# A helical minibinder against a transglutaminase-like protein

The target is a transglutaminase-like domain-containing protein from Rhodobacterales, and the sequence shown may be a single domain of it. Its site combines helices, strands and loops, with tryptophans, prolines and aliphatic side chains lying among positively charged residues.

Target sequence: MAVDPVQASLNGRFTYRPDRGESWRILTGEDPVEGDCEDYALTLIWLYEARSMLRFWWGLITLKYVLWHCTGPGGGGHVVVWCRGRGWTDNIQRKMVPNLPPTYRRRFPYILPTLLLKFGLRPLLSRR

The binder is a 63-residue protein with three helices.

Starting design: SSSETRRALALQARVLAPIARSMSPEGRRKFLDIVRDGAEEMGQDPEDREAVEPFLRRLYSLV

All structures and binding outcomes here are computed, and none has been checked by experiment. Each step makes one replacement in the binder and compares the variant with the running best, initially the starting design.

## Helices 1 and 2 against the target's strands and loops

G38Y, in helix 2, is predicted to bind far worse. The glycine only grazes target L63, W82 and R84, and with tyrosine the binder has no reliable placement. The rigid ring is probably too large for the space.

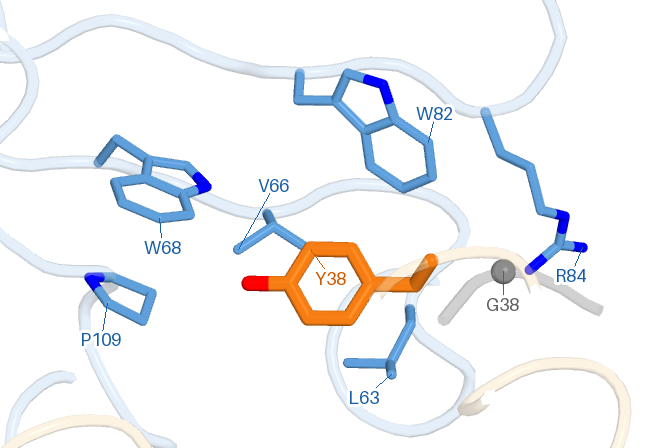
G38Y near target L63, W82 and R84, with the old side chain gray, the new one orange and target residues blue. Only one of the repeated predictions is pictured each time, with dashes for its possible hydrogen bonds; only those that persist from model to model count as bonds in the text.

With L9D, in helix 1, predicted binding is greatly reduced. The leucine rests against target P109, whereas the aspartate variant has no dependable pose. A carboxylate is likely a poor partner for the nonpolar proline ring.

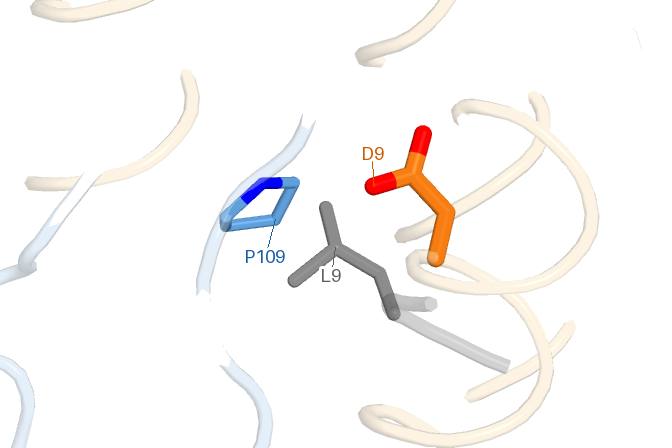
L9D beside target P109.

Q12V, a turn further along, ranks far lower. The glutamine lies against target I111 and hydrogen-bonds to the backbone of target L112. Valine's side chain cannot make that bond, which may explain why the variant's placement is uncertain.

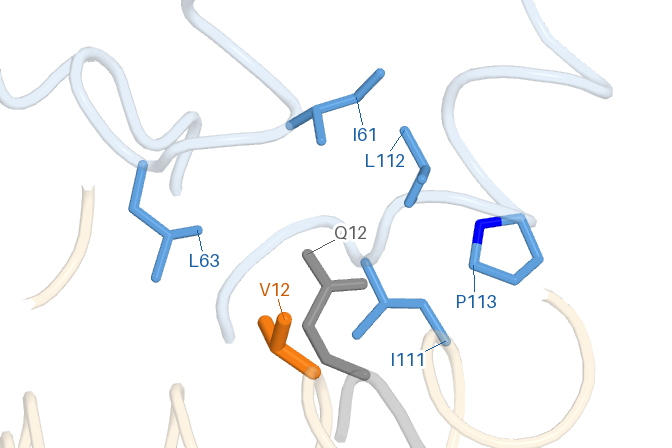
Q12V with target I111, L112 and P113.

T5N, early in helix 1, is far inferior by the score. The threonine fits against target W68 and P109 and hydrogen-bonds to the backbone of target R107. Asparagine gives no convincing complex, perhaps because it lacks threonine's methyl group and compact, branched shape.

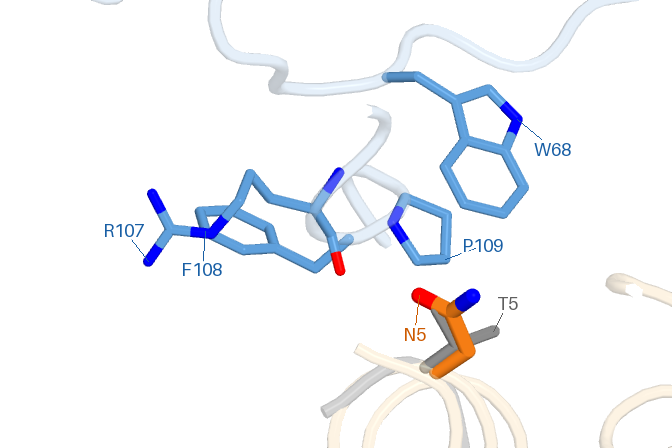
T5N among target W68, R107 and P109.

Q12I is predicted to bind much more weakly. Isoleucine offers more nonpolar surface than valine, yet it too leaves the pose unresolved. Together the two variants suggest that glutamine's reach and its bond to the target L112 backbone matter more than hydrophobicity.

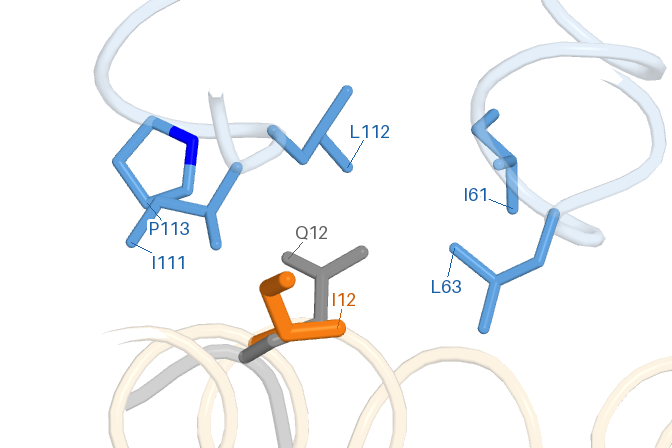
Q12I laid onto the earlier design's pose, with target I111, L112 and P113.

In helix 2, M42V sharply reduces predicted binding. The methionine lies against target W68 and W82, where a long, polarizable side chain suits the indole rings. Valine probably falls short of them, and no trustworthy pose emerges.

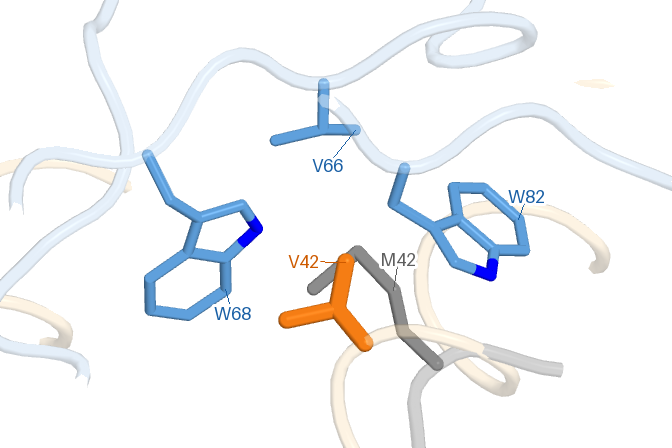
M42V with target V66, W68 and W82.

M42Y ranks lower than the running best, though the drop is smaller. This variant also cannot be placed with confidence. Tyrosine may supply some of the reach that valine lacks, without methionine's ability to bend around the target's tryptophans.

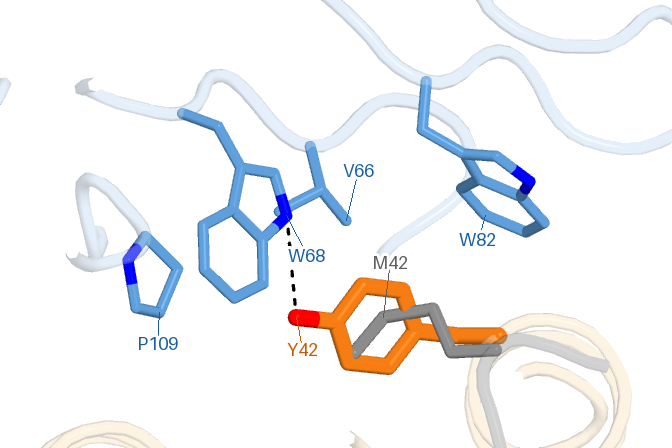
M42Y near target W68, W82 and P109.

E4Y, near the start of helix 1, is predicted to bind worse. The glutamate forms a salt bridge with target R107 and touches target F108. Tyrosine gives up the charge pairing, a plausible reason why the binding mode becomes uncertain.

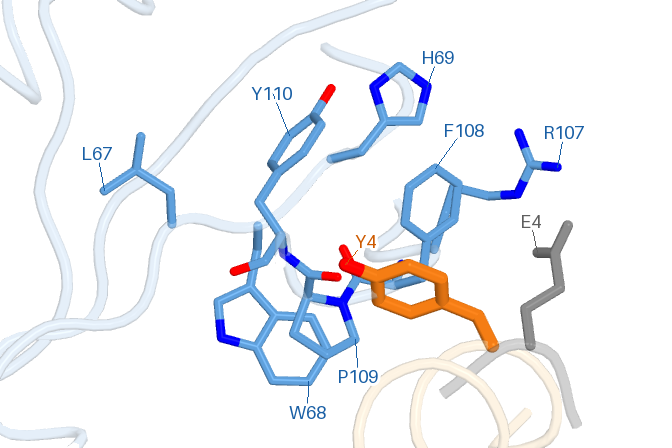
E4Y laid onto the earlier design's pose, near target R107 and F108.

E41Y, in helix 2, ranks much lower. This glutamate lies along target W82 and R84 and hydrogen-bonds to the backbone of target G85. A bulky neutral ring seems unable to reproduce that arrangement, and the variant has no well-defined pose. The starting design remains the running best.

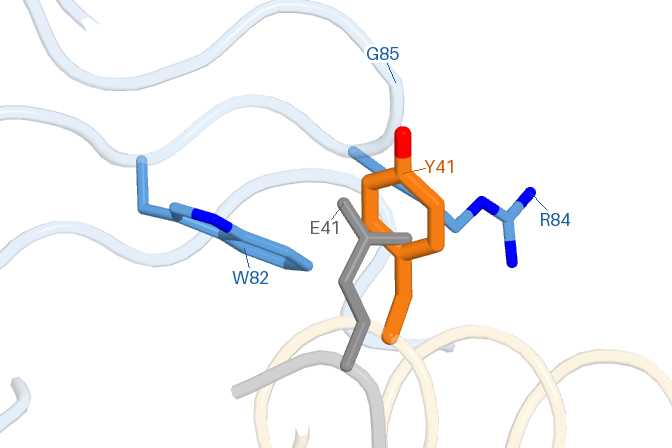
E41Y with target W82, R84 and G85.

## Helix 3 and the C-terminus

D48L, in helix 3, greatly improves predicted binding. The aspartate forms a salt bridge with target R106; the leucine instead nestles against that arginine and target W68 and W88. Meanwhile, binder E47 takes up a salt bridge with target R106. The gain probably comes from covering aromatic surface while the arginine still has an acidic partner. D48L is carried forward.

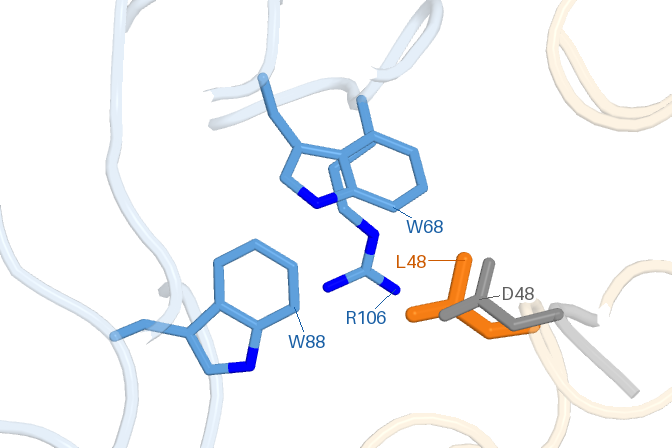
D48L with target W68, W88 and R106.

V63A, at the binder's C-terminus, is superior by the score. Neither valine nor alanine makes lasting contact with the target, so the contacts do not explain the gain. The running best now carries D48L/V63A.

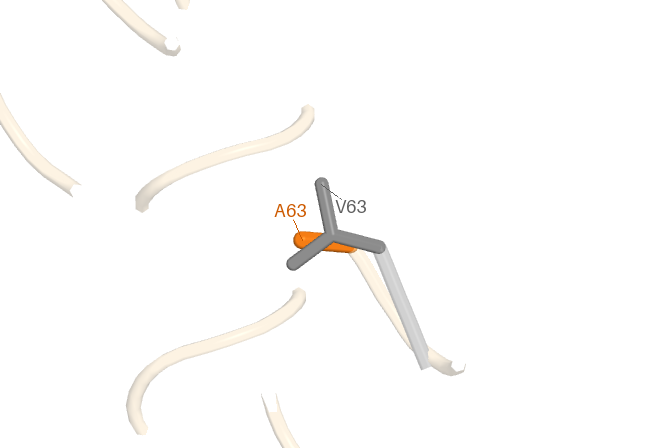
V63A, with no target residue close enough to be drawn.

## Around target I61, T62 and L63

V35N, in helix 2, is predicted to bind far more weakly. The valine touches target T62 and L63. Asparagine keeps the T62 contact and adds a main-chain hydrogen bond there, but loses L63. Elsewhere, binder M42 gains target V66, while binder I34 loses its backbone hydrogen bond to target R84 and binder L48 parts from target W88. A polar amide in this nonpolar spot appears to disturb how the binder sits.

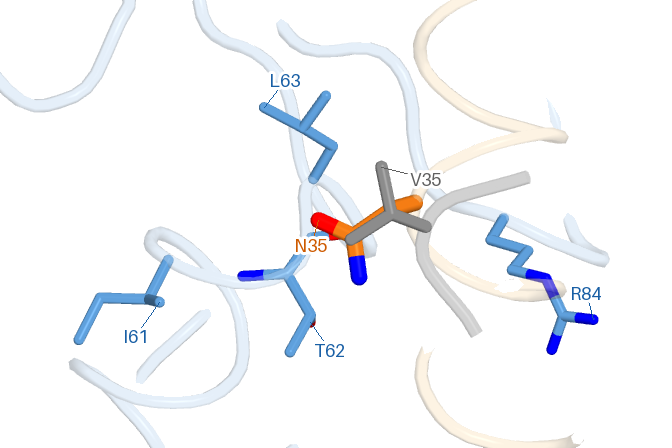
V35N with target T62, L63 and R84.

Predicted binding is reduced by I19W, in helix 1. The isoleucine only brushes target I61 and L112. Tryptophan makes fuller contact with I61, but binder V15 loses target L112, suggesting that the large ring is accommodated at the expense of nearby packing.

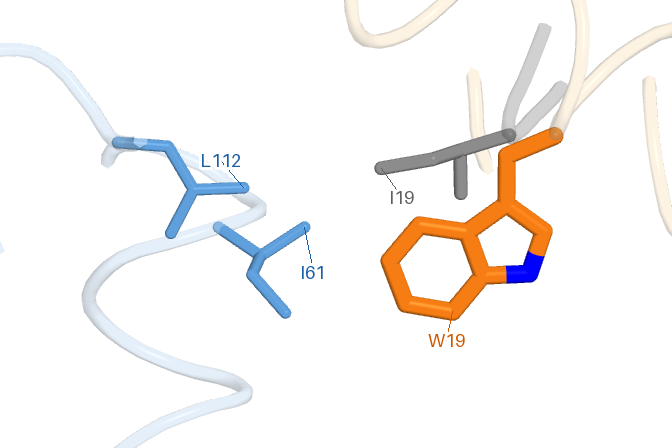
I19W beside target I61 and L112.

G38N is predicted to bind more tightly. Where glycine makes only glancing contact, asparagine hydrogen-bonds to the backbone of target T62 and lies against target L63, K64 and R84. Binder M42 also gains target V66, although the backbone bond from binder I34 to target R84 is lost. Given the earlier tyrosine result, this space seems to suit a modest polar side chain but not a large ring. The running best becomes G38N/D48L/V63A.

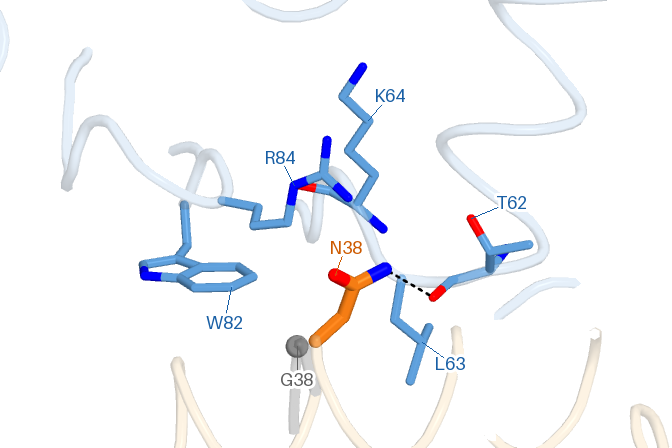
G38N among target T62, L63, K64 and R84.

## Helix 1 along the target's prolines

V15A leaves predicted binding essentially unchanged. The valine touches target L112 and P113, while alanine keeps only P113. A new contact between binder L16 and target I61 may compensate. The running best keeps its valine.

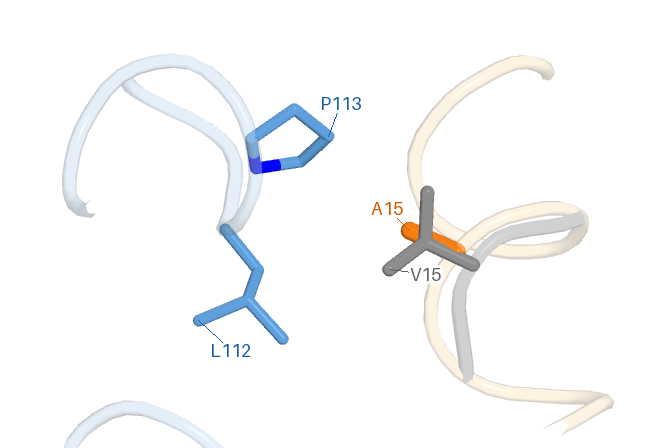
V15A with target L112 and P113.

P18V ranks about level with the running best and is not adopted. Neither residue engages the target consistently, which fits a position with little role in recognition.

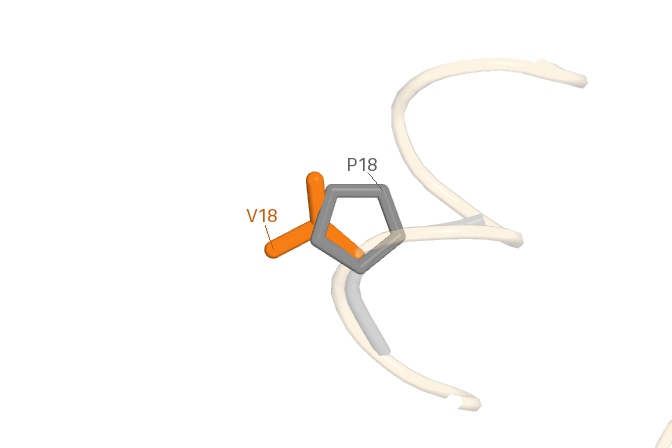
P18V, with no target residue near enough to be shown.

With T5V, predicted binding is about the same, and threonine stays. Valine preserves the contacts with target W68 and P109 but gives up the hydrogen bond to the target R107 backbone. Valine resembles threonine in shape and asparagine does not, so shape appears to count for more here than that bond.

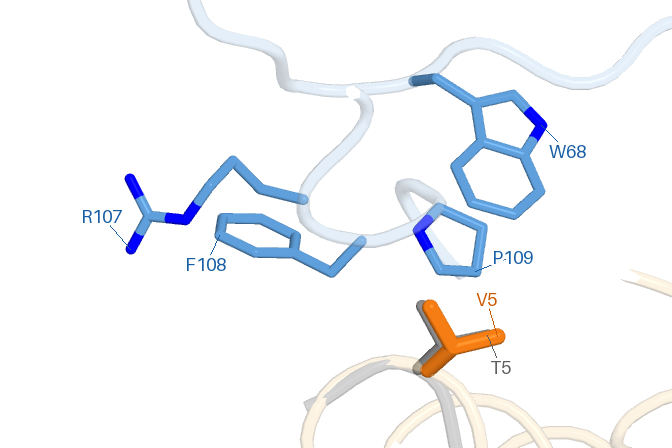
T5V among target W68, R107 and P109.

## Helix 2 beside target W58 and W82

F31D is predicted to bind much worse. The phenylalanine covers target W58, I61 and T62, and the aspartate variant finds no reliable seat. Trading a broad ring for a small charged group probably leaves this largely nonpolar patch without a suitable partner.

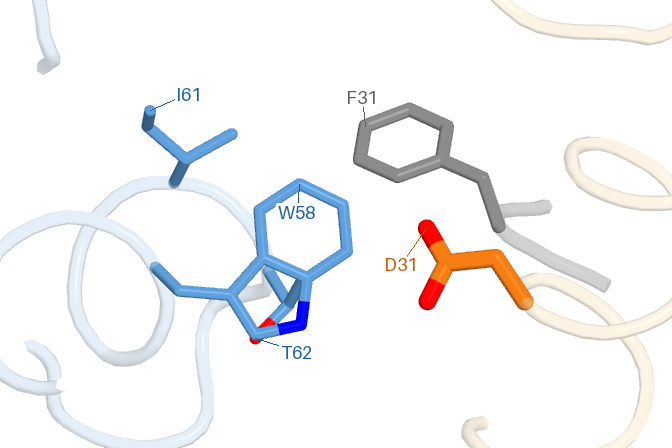
F31D laid onto the earlier design's pose, with target W58, I61 and T62.

E41K is far inferior by the score. The glutamate's contacts with target W82, R84 and G85 give way to an uncertain pose. Lysine would bring a positive charge beside the arginine, but neutral tyrosine also fares poorly, so loss of the carboxylate is the likelier common cause.

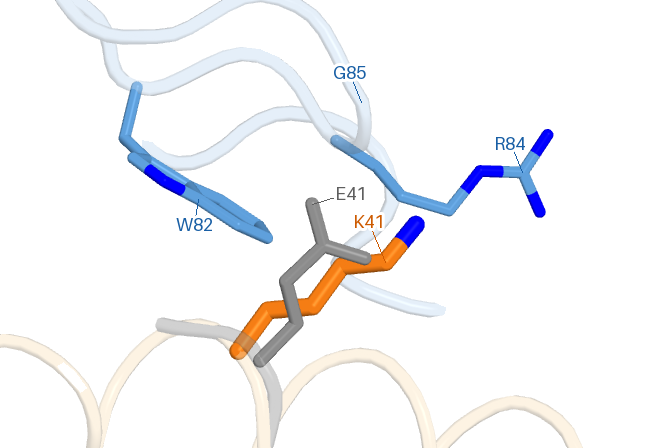
E41K laid onto the earlier design's pose, with target W82, R84 and G85.

## The interface as a whole

The best design of the series carries G38N/D48L/V63A. It ranks far higher than the starting design, and its interface is predicted with confidence.

Final design: SSSETRRALALQARVLAPIARSMSPEGRRKFLDIVRDNAEEMGQDPELREAVEPFLRRLYSLA

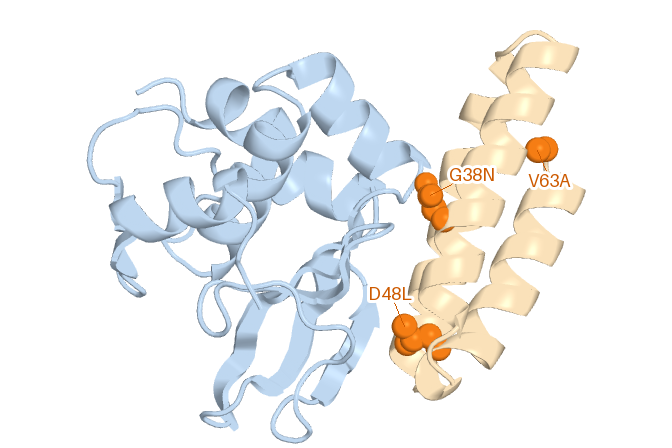
The final complex, with the target pale blue, the binder pale orange and the side chains that differ from the start as orange spheres.

The predictions favor a binder that covers the target's nonpolar surface with well-fitted side chains: F31 on target W58 and I61, V35 on target L63, a flexible M42 against target W68 and W82, and L48 on target W68 and W88. Target P109 is best served by binder L9 and a small branched residue, threonine or valine, at binder position 5.

They also favor polar side chains that reach the target's backbone, namely binder Q12, N38 and E41, and an acidic residue at binder position 4 facing target R107. Binder D45 and E47 pair with target R106, though neither is tested directly. Binder positions 15 and 18 tolerate the small nonpolar replacements tried, and alanine is preferred to valine at binder position 63 for reasons the contacts do not reveal.

On the binder, the predictions argue against aspartate at 9 or 31, asparagine at 5 or 35, valine or isoleucine at 12, valine at 42, lysine at 41, and large aromatic rings at 4, 19, 38, 41 or 42.